Substitutions in a nanobody against a Pontibacter helix-turn-helix protein

Target sequence: MIFVIVSSCSVVKQREELLKALGIKIKEARIAKGLSHVQLASEADIAVSQVWRIETGKVNVTVVTLYAIADALDVSIYELLDSSRRGI

Starting nanobody sequence: QVQLQESGGGLVQAGGSLRLSCAASRSLSSRFYLNWYRQPPGMQRELVATIDGRDDPDYADSVKGRFTISRDRARNTVYLQMNSLKPEDTGVYYCNAERVSGGGSAAADYWGQGTQVTVSS

Predicted starting complex, target first:
């Protein structure tokens, strides 16, 4: 019997997964609130292209920026960071 | 100081293609993100494509698979290849170069004058 052990313990892979999961949550909340990328960027005082990079997980967002986004979306940061990251 | 000039806009039938160009007056460091925005008639300007200093592109869902952003570093030019065009792609297309601070605010921000794209049915 041959089985393959797939490790998910890589710190780099975990960081990428966290940023992508966060980005998905932000995008879902923005769409639910009916905001465009431009409107969210304006409300959070960040560049429009950064909203996109955050939503696609290509940027490690700062805590201050995350709070600004949460305020603009009228959600808690815990809702954006969902249960999959809370268990870490 | 950077000047950006768009070209390649025009009138095209639905299903057709256009290639937009944006020439920069000087080379930009890898700290700049290069963007294409569009403003449809009577609507807000929206981001359609972005490319970072490592040539990693990203796209609006509405254009993904149809539009391709690229650049020629030797010519200081960024391109937007637009295929399978639809009437809703109609608008003024703007080239934008930005450098973003660590907090996400734009630290330097340059815009072209725009080029009109009209897609007829």

The site comprises the target's helical residues V48, S49, Q50, W52, R53, I54, T56 and T65, and its loop residues D45, I46, A47, K58, V59 and T62. Numbering is sequential along each chain. All structures and binding outcomes here come from computation, not experiment. Each design is built on and compared with the baseline, the best sequence so far. Initially this is the starting nanobody, which the model cannot place reliably.

Design 1. Y33W/D58R, in CDR1 and CDR2, is predicted to be deleterious. A larger aromatic ring and a charge reversal leave the nanobody still without a reliable pose, so no contacts can explain the decline. The baseline stays.

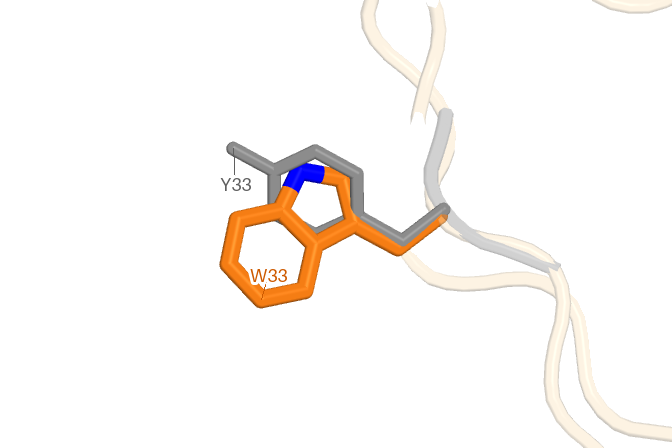
Y33W, with the old binder overlaid on the new pose, the old side chain gray and the new one orange; target residues, blue in these views, are too distant to draw. Each close-up shows one of several predicted models, with close polar atoms joined by dashes; some don't hold up in repeat predictions, and the text doesn't count them.

Design 2. G103Q/G104F, in CDR3, is predicted to be about neutral. Contacts can now be read: binder F104 rests against target I46, Q50, V59, V61, T62 and T65 and forms a backbone hydrogen bond with target A47, while binder Q103 only grazes the surface. Covering this partly nonpolar patch brings no clear gain, and neither substitution is kept.

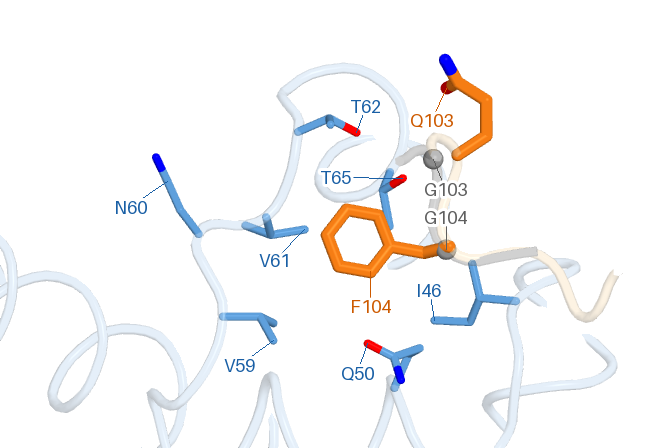
G103Q/G104F with target I46, Q50, V59, N60, V61, T62 and T65.

Design 3. Y33D/D58L ranks better and becomes the baseline. Where the start had no dependable contacts, binder D33 sits against target S49 and hydrogen bonds to it, and binder L58 lies on target W52, R53 and K58. Leucine plausibly suits the tryptophan ring and the hydrocarbon stems of the basic residues, though either substitution could account for the gain.

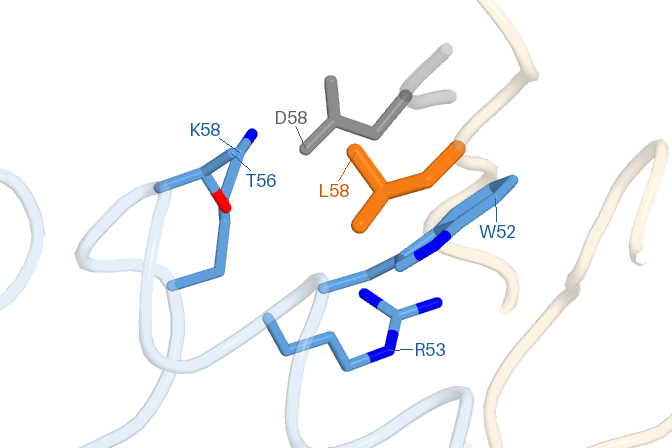
D58L with target W52, R53, T56 and K58.

Design 4. With D52F/L58N, both in CDR2, predicted affinity is lower. Binder D52 had formed a salt bridge with target R53, next to the packing of binder L58. The design removes both the charge and the leucine, which may be why its pose becomes uncertain. It is discarded.

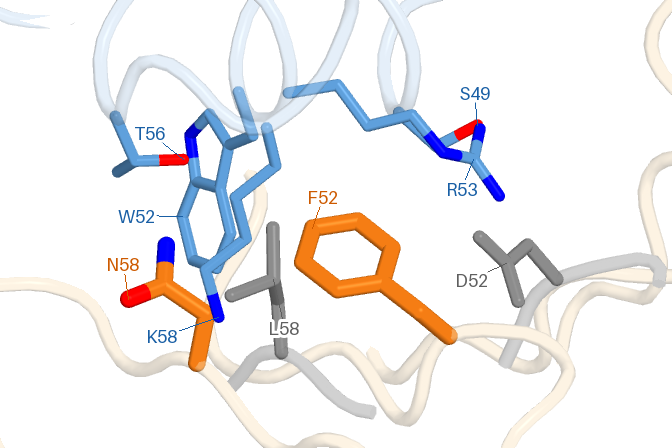
D52F/L58N with target S49, W52, R53, T56 and K58.

Design 5. D52S/G104R ranks worse and is dropped. Binder S52 only brushes target R53, which loses its salt bridges to binder positions 52 and 56. In CDR3, R104 lies against target D45, without the backbone hydrogen bond that glycine made to target A47. Either loss could contribute.

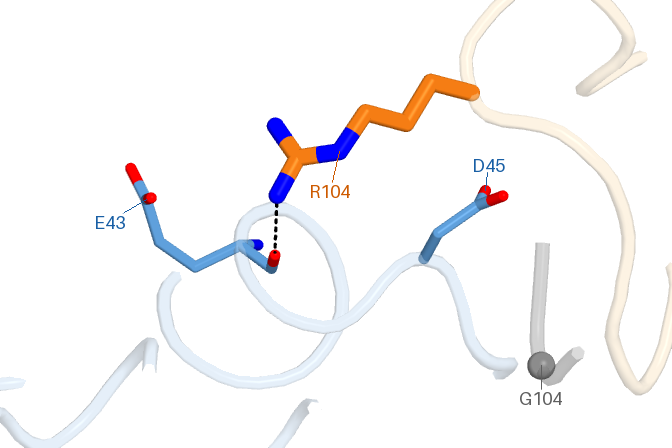
G104R with target E43 and D45, the old binder overlaid on the new pose.

Design 6. G104S/A107L, in CDR3, is predicted to be beneficial and is carried forward. Binder S104 keeps the backbone bond to target A47, nestles against target I46 and Q50, and hydrogen bonds to Q50. Binder S105 gains a hydrogen bond to the backbone of target D45. Binder position 107 makes no lasting contact before or after, so serine is the likelier contributor, although it is not tested alone.

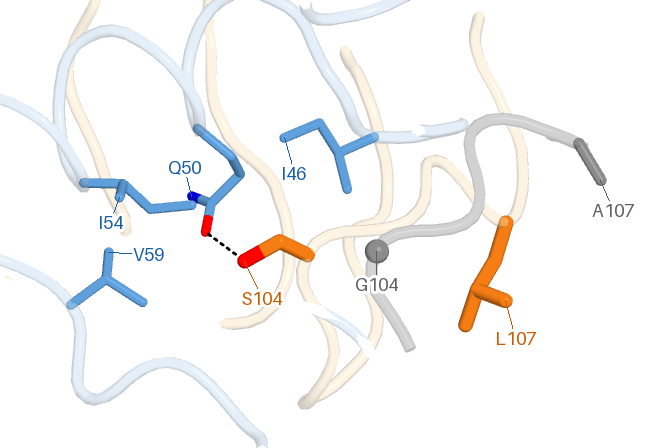
G104S/A107L with target I46, Q50, I54 and V59.

Design 7. For N35R/G102K, in CDR1 and CDR3, predicted affinity is much lower. Binder N35 and G102 had only skimmed target S49 and T62, respectively, and now no reliable pose remains. Long cationic side chains may crowd the interface or be repelled by a site containing arginine and lysine. The baseline is unchanged.

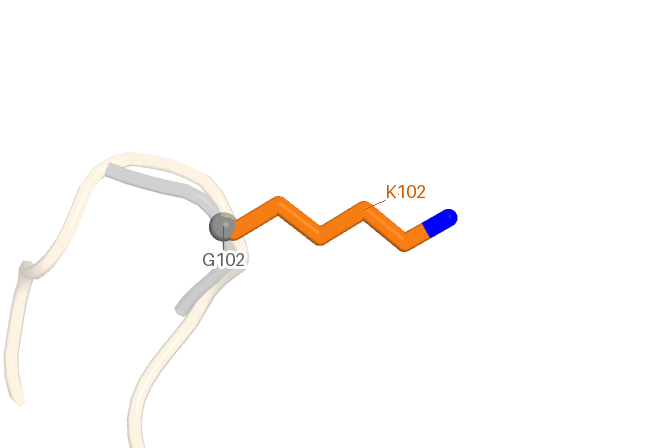
G102K overlaid on the earlier design's pose, with no target residue near enough to draw.

Design 8. I51E/D56E, in CDR2, ranks far worse and is set aside. Binder D56 had formed salt bridges with target R53 and K58, and its backbone had hydrogen bonded to R53. Glutamate keeps the charge but only grazes R53, suggesting that geometry matters too. Binder position 51 hardly meets the target in either form, but a charge there could disturb the nanobody's own packing.

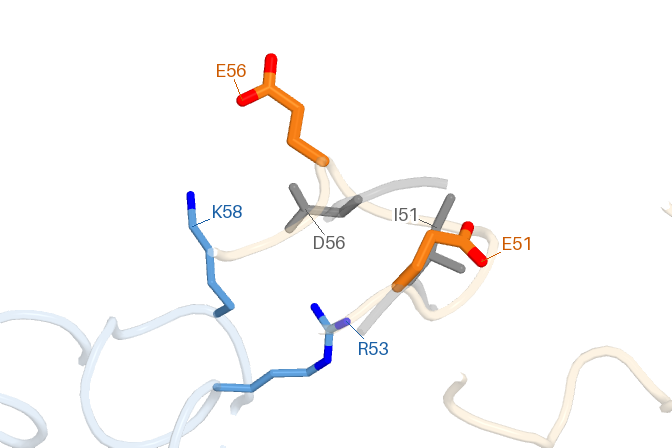
I51E/D56E with target R53 and K58.

Design 9. S104A/S105N is predicted to be deleterious, so both CDR3 serines stay. Binder A104 preserves the packing and the backbone bond to target A47, and binder N105 still bonds to the backbone of target D45. The evident loss is the hydrogen bond from binder position 104 to target Q50, a possible cause of the decline.

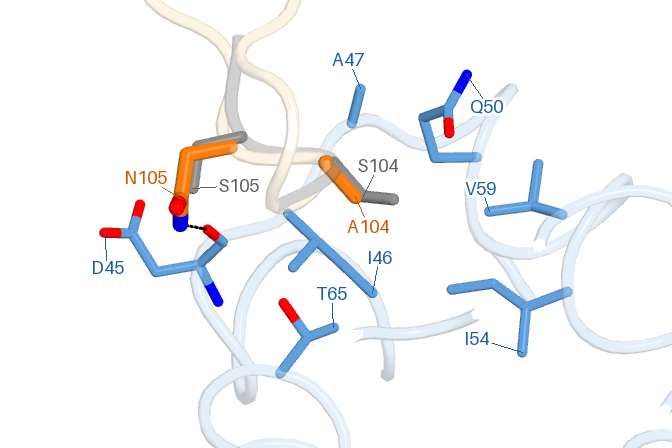
S104A/S105N with target D45, I46, A47, Q50, I54, V59 and T65.

Design 10. D52M/G102A ranks worse and is not kept. Methionine cannot form the salt bridge to target R53, and binder D56 also loses its bonds to target R53 and K58. Binder D33 and T50 engage R53 instead, apparently without compensating. Binder A102, like the glycine before it, just brushes target T62.

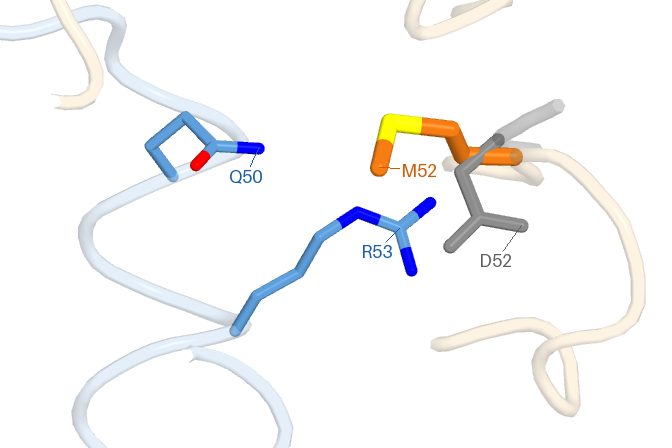
D52M with target Q50 and R53.

Design 11. A106P, in CDR3, lowers predicted affinity, and the baseline stands. The alanine only grazed target A47, yet with proline, binder S104 loses its hydrogen bonds to target A47 and Q50. Binder D33 also trades its bond to Q50 for a salt bridge with target R53. Proline restricts the backbone and probably reshapes the loop.

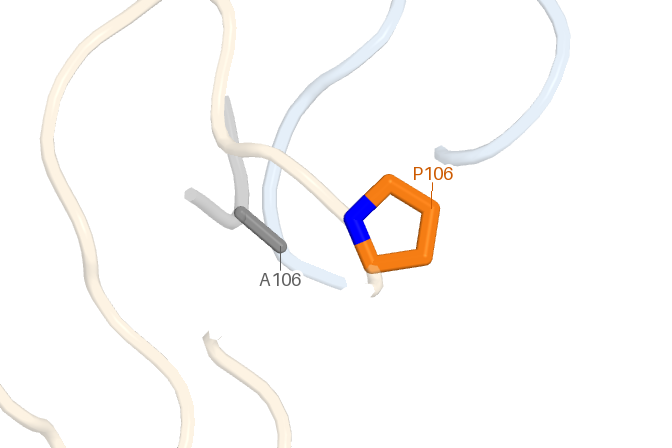
A106P, with the old binder overlaid on the new pose and no target residue within drawing range.

Design 12. S104Q is predicted to be deleterious and is discarded. Glutamine gives up all of serine's steady contacts with target I46, A47 and Q50, while binder E98 gains hydrogen bonds to the backbone of target V48 and S49. This single substitution shows that the model prefers serine here. Size alone is an unlikely explanation, since phenylalanine found room in design 2.

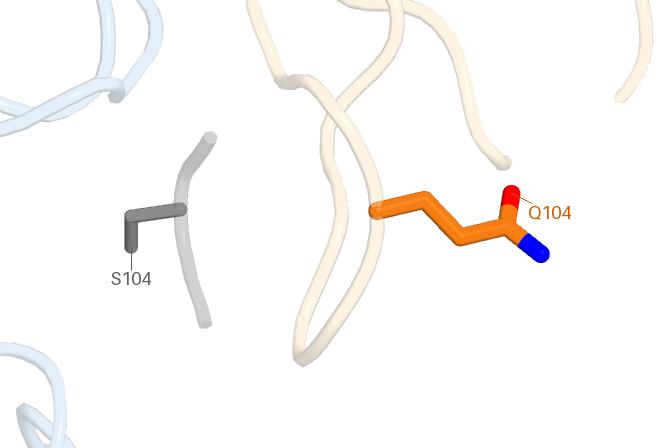
S104Q, with the old binder overlaid on the new pose and no target residue close enough to show.

Design 13. D109S, in CDR3, ranks better and joins the baseline. Neither residue has a lasting contact with the target, and a hydrogen bond from binder E98 to target S49 actually disappears. The contacts do not explain this gain.

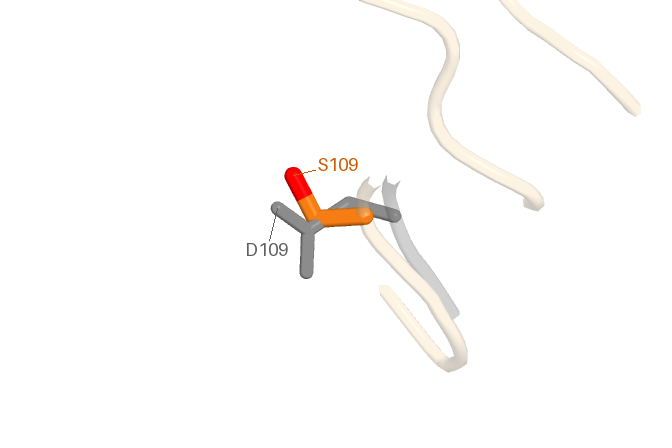
D109S, with no target residue near enough to draw.

Design 14. With L58E, predicted affinity is lower, so leucine stays. Binder E58 still lies against target W52, R53 and K58, and adds a hydrogen bond to target T56 and a salt bridge with K58. These may not repay the cost of stripping water from a carboxylate beside tryptophan. A nonpolar preference also fits the results with aspartate, arginine and asparagine here.

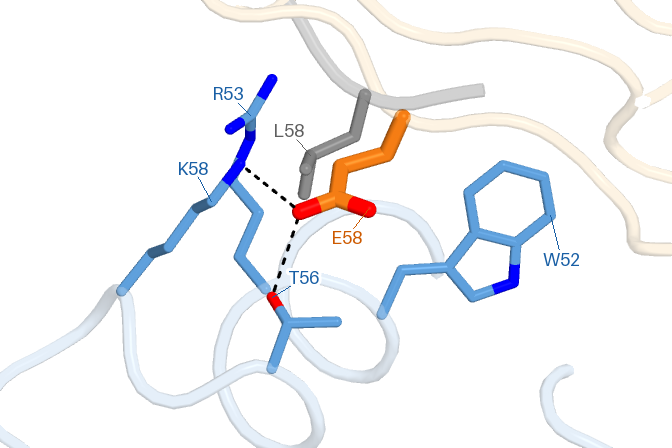
L58E with target W52, R53, T56 and K58.

Design 15. T50S/Y59S, in CDR2, ranks worse and is dropped. Binder T50 had rested against target S49 and W52. Serine, lacking the methyl group, loses the S49 contact while gaining hydrogen bonds to target R53. Binder position 59 only skims W52 either way. Lost packing may be responsible, but the substitutions cannot be separated.

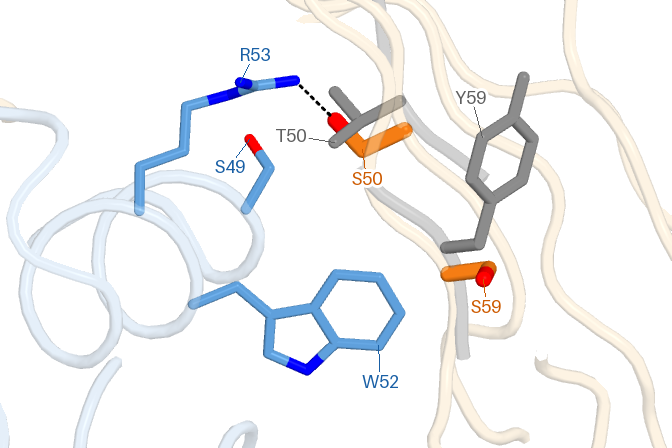
T50S/Y59S with target S49, W52 and R53.

Design 16. I51Y/G103H is predicted to be strongly deleterious, leaving the baseline in place. Binder H103 retains glycine's backbone bond to target T65, adds packing against target T62 and V64, and hydrogen bonds to T62. Binder Y51, like isoleucine, scarcely reaches target R53. However, binder D33 loses its hold on target S49 and Q50, suggesting that one or both bulkier residues shift the interface.

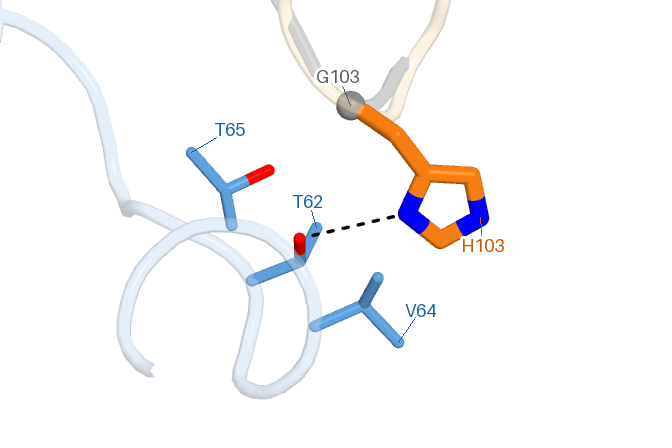
G103H with target T62, V64 and T65.

Design 17. For D33N/S104D, predicted affinity is much lower, and neither substitution is kept. Binder N33 still hydrogen bonds to target S49 and Q50 but no longer packs against S49. Binder D104 keeps serine's contacts and adds a hydrogen bond to target T65, and binder E98 regains its bond to S49. The contacts do not account for so large a drop; losing the charge at binder position 33 or burying one at 104 might.

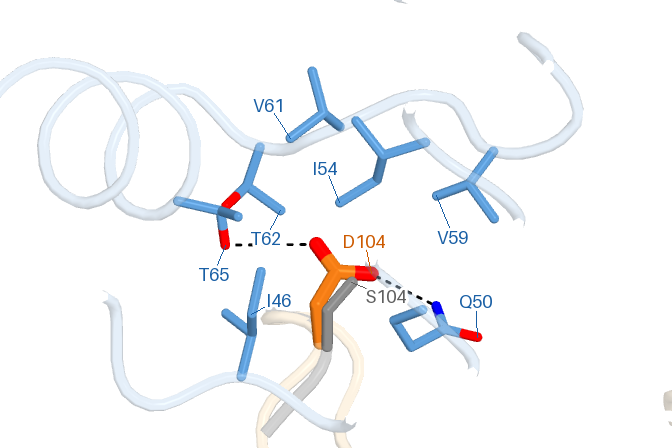
S104D with target I46, Q50, I54, V59, V61, T62 and T65.

The best overall is design 13, carrying Y33D/D58L/G104S/A107L/D109S. It ranks far better than the start, and its predicted interface is moderately confident.

Final sequence: QVQLQESGGGLVQAGGSLRLSCAASRSLSSRFDLNWYRQPPGMQRELVATIDGRDDPLYADSVKGRFTISRDRARNTVYLQMNSLKPEDTGVYYCNAERVSGGSSALASYWGQGTQVTVSS

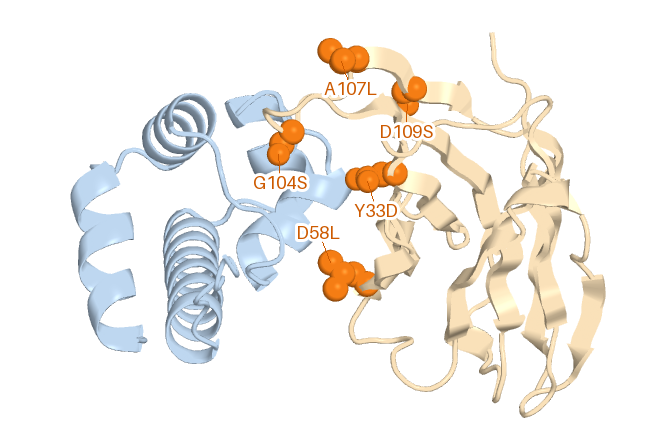
The final complex, with the target pale blue, the binder pale orange and side chains that differ from the start as orange spheres.

For this target, the predictions favor aspartates at binder positions 52 and 56, facing target R53 and K58, and another at binder 33, hydrogen bonding to target S49 and Q50. Target W52 is best served by uncharged packing, supplied by binder L58 and T50 and framework L47 and A60. In CDR3, the favored arrangement has binder V100 against target Q50, G103 bonding through its backbone to target T65, S104 bonding to target A47 and Q50, and S105 bonding to the backbone of target D45. Serine is preferred to aspartate at binder 109, for no visible reason.

The clearest substitutions to avoid in the binder, each tested alone, are L58E, S104Q and A106P. Paired substitutions also argue, less directly, against replacing the interface aspartates, altering I51, or adding long cationic residues at 35 and 102. Extra hydrogen bonds or salt bridges do not by themselves raise predicted affinity.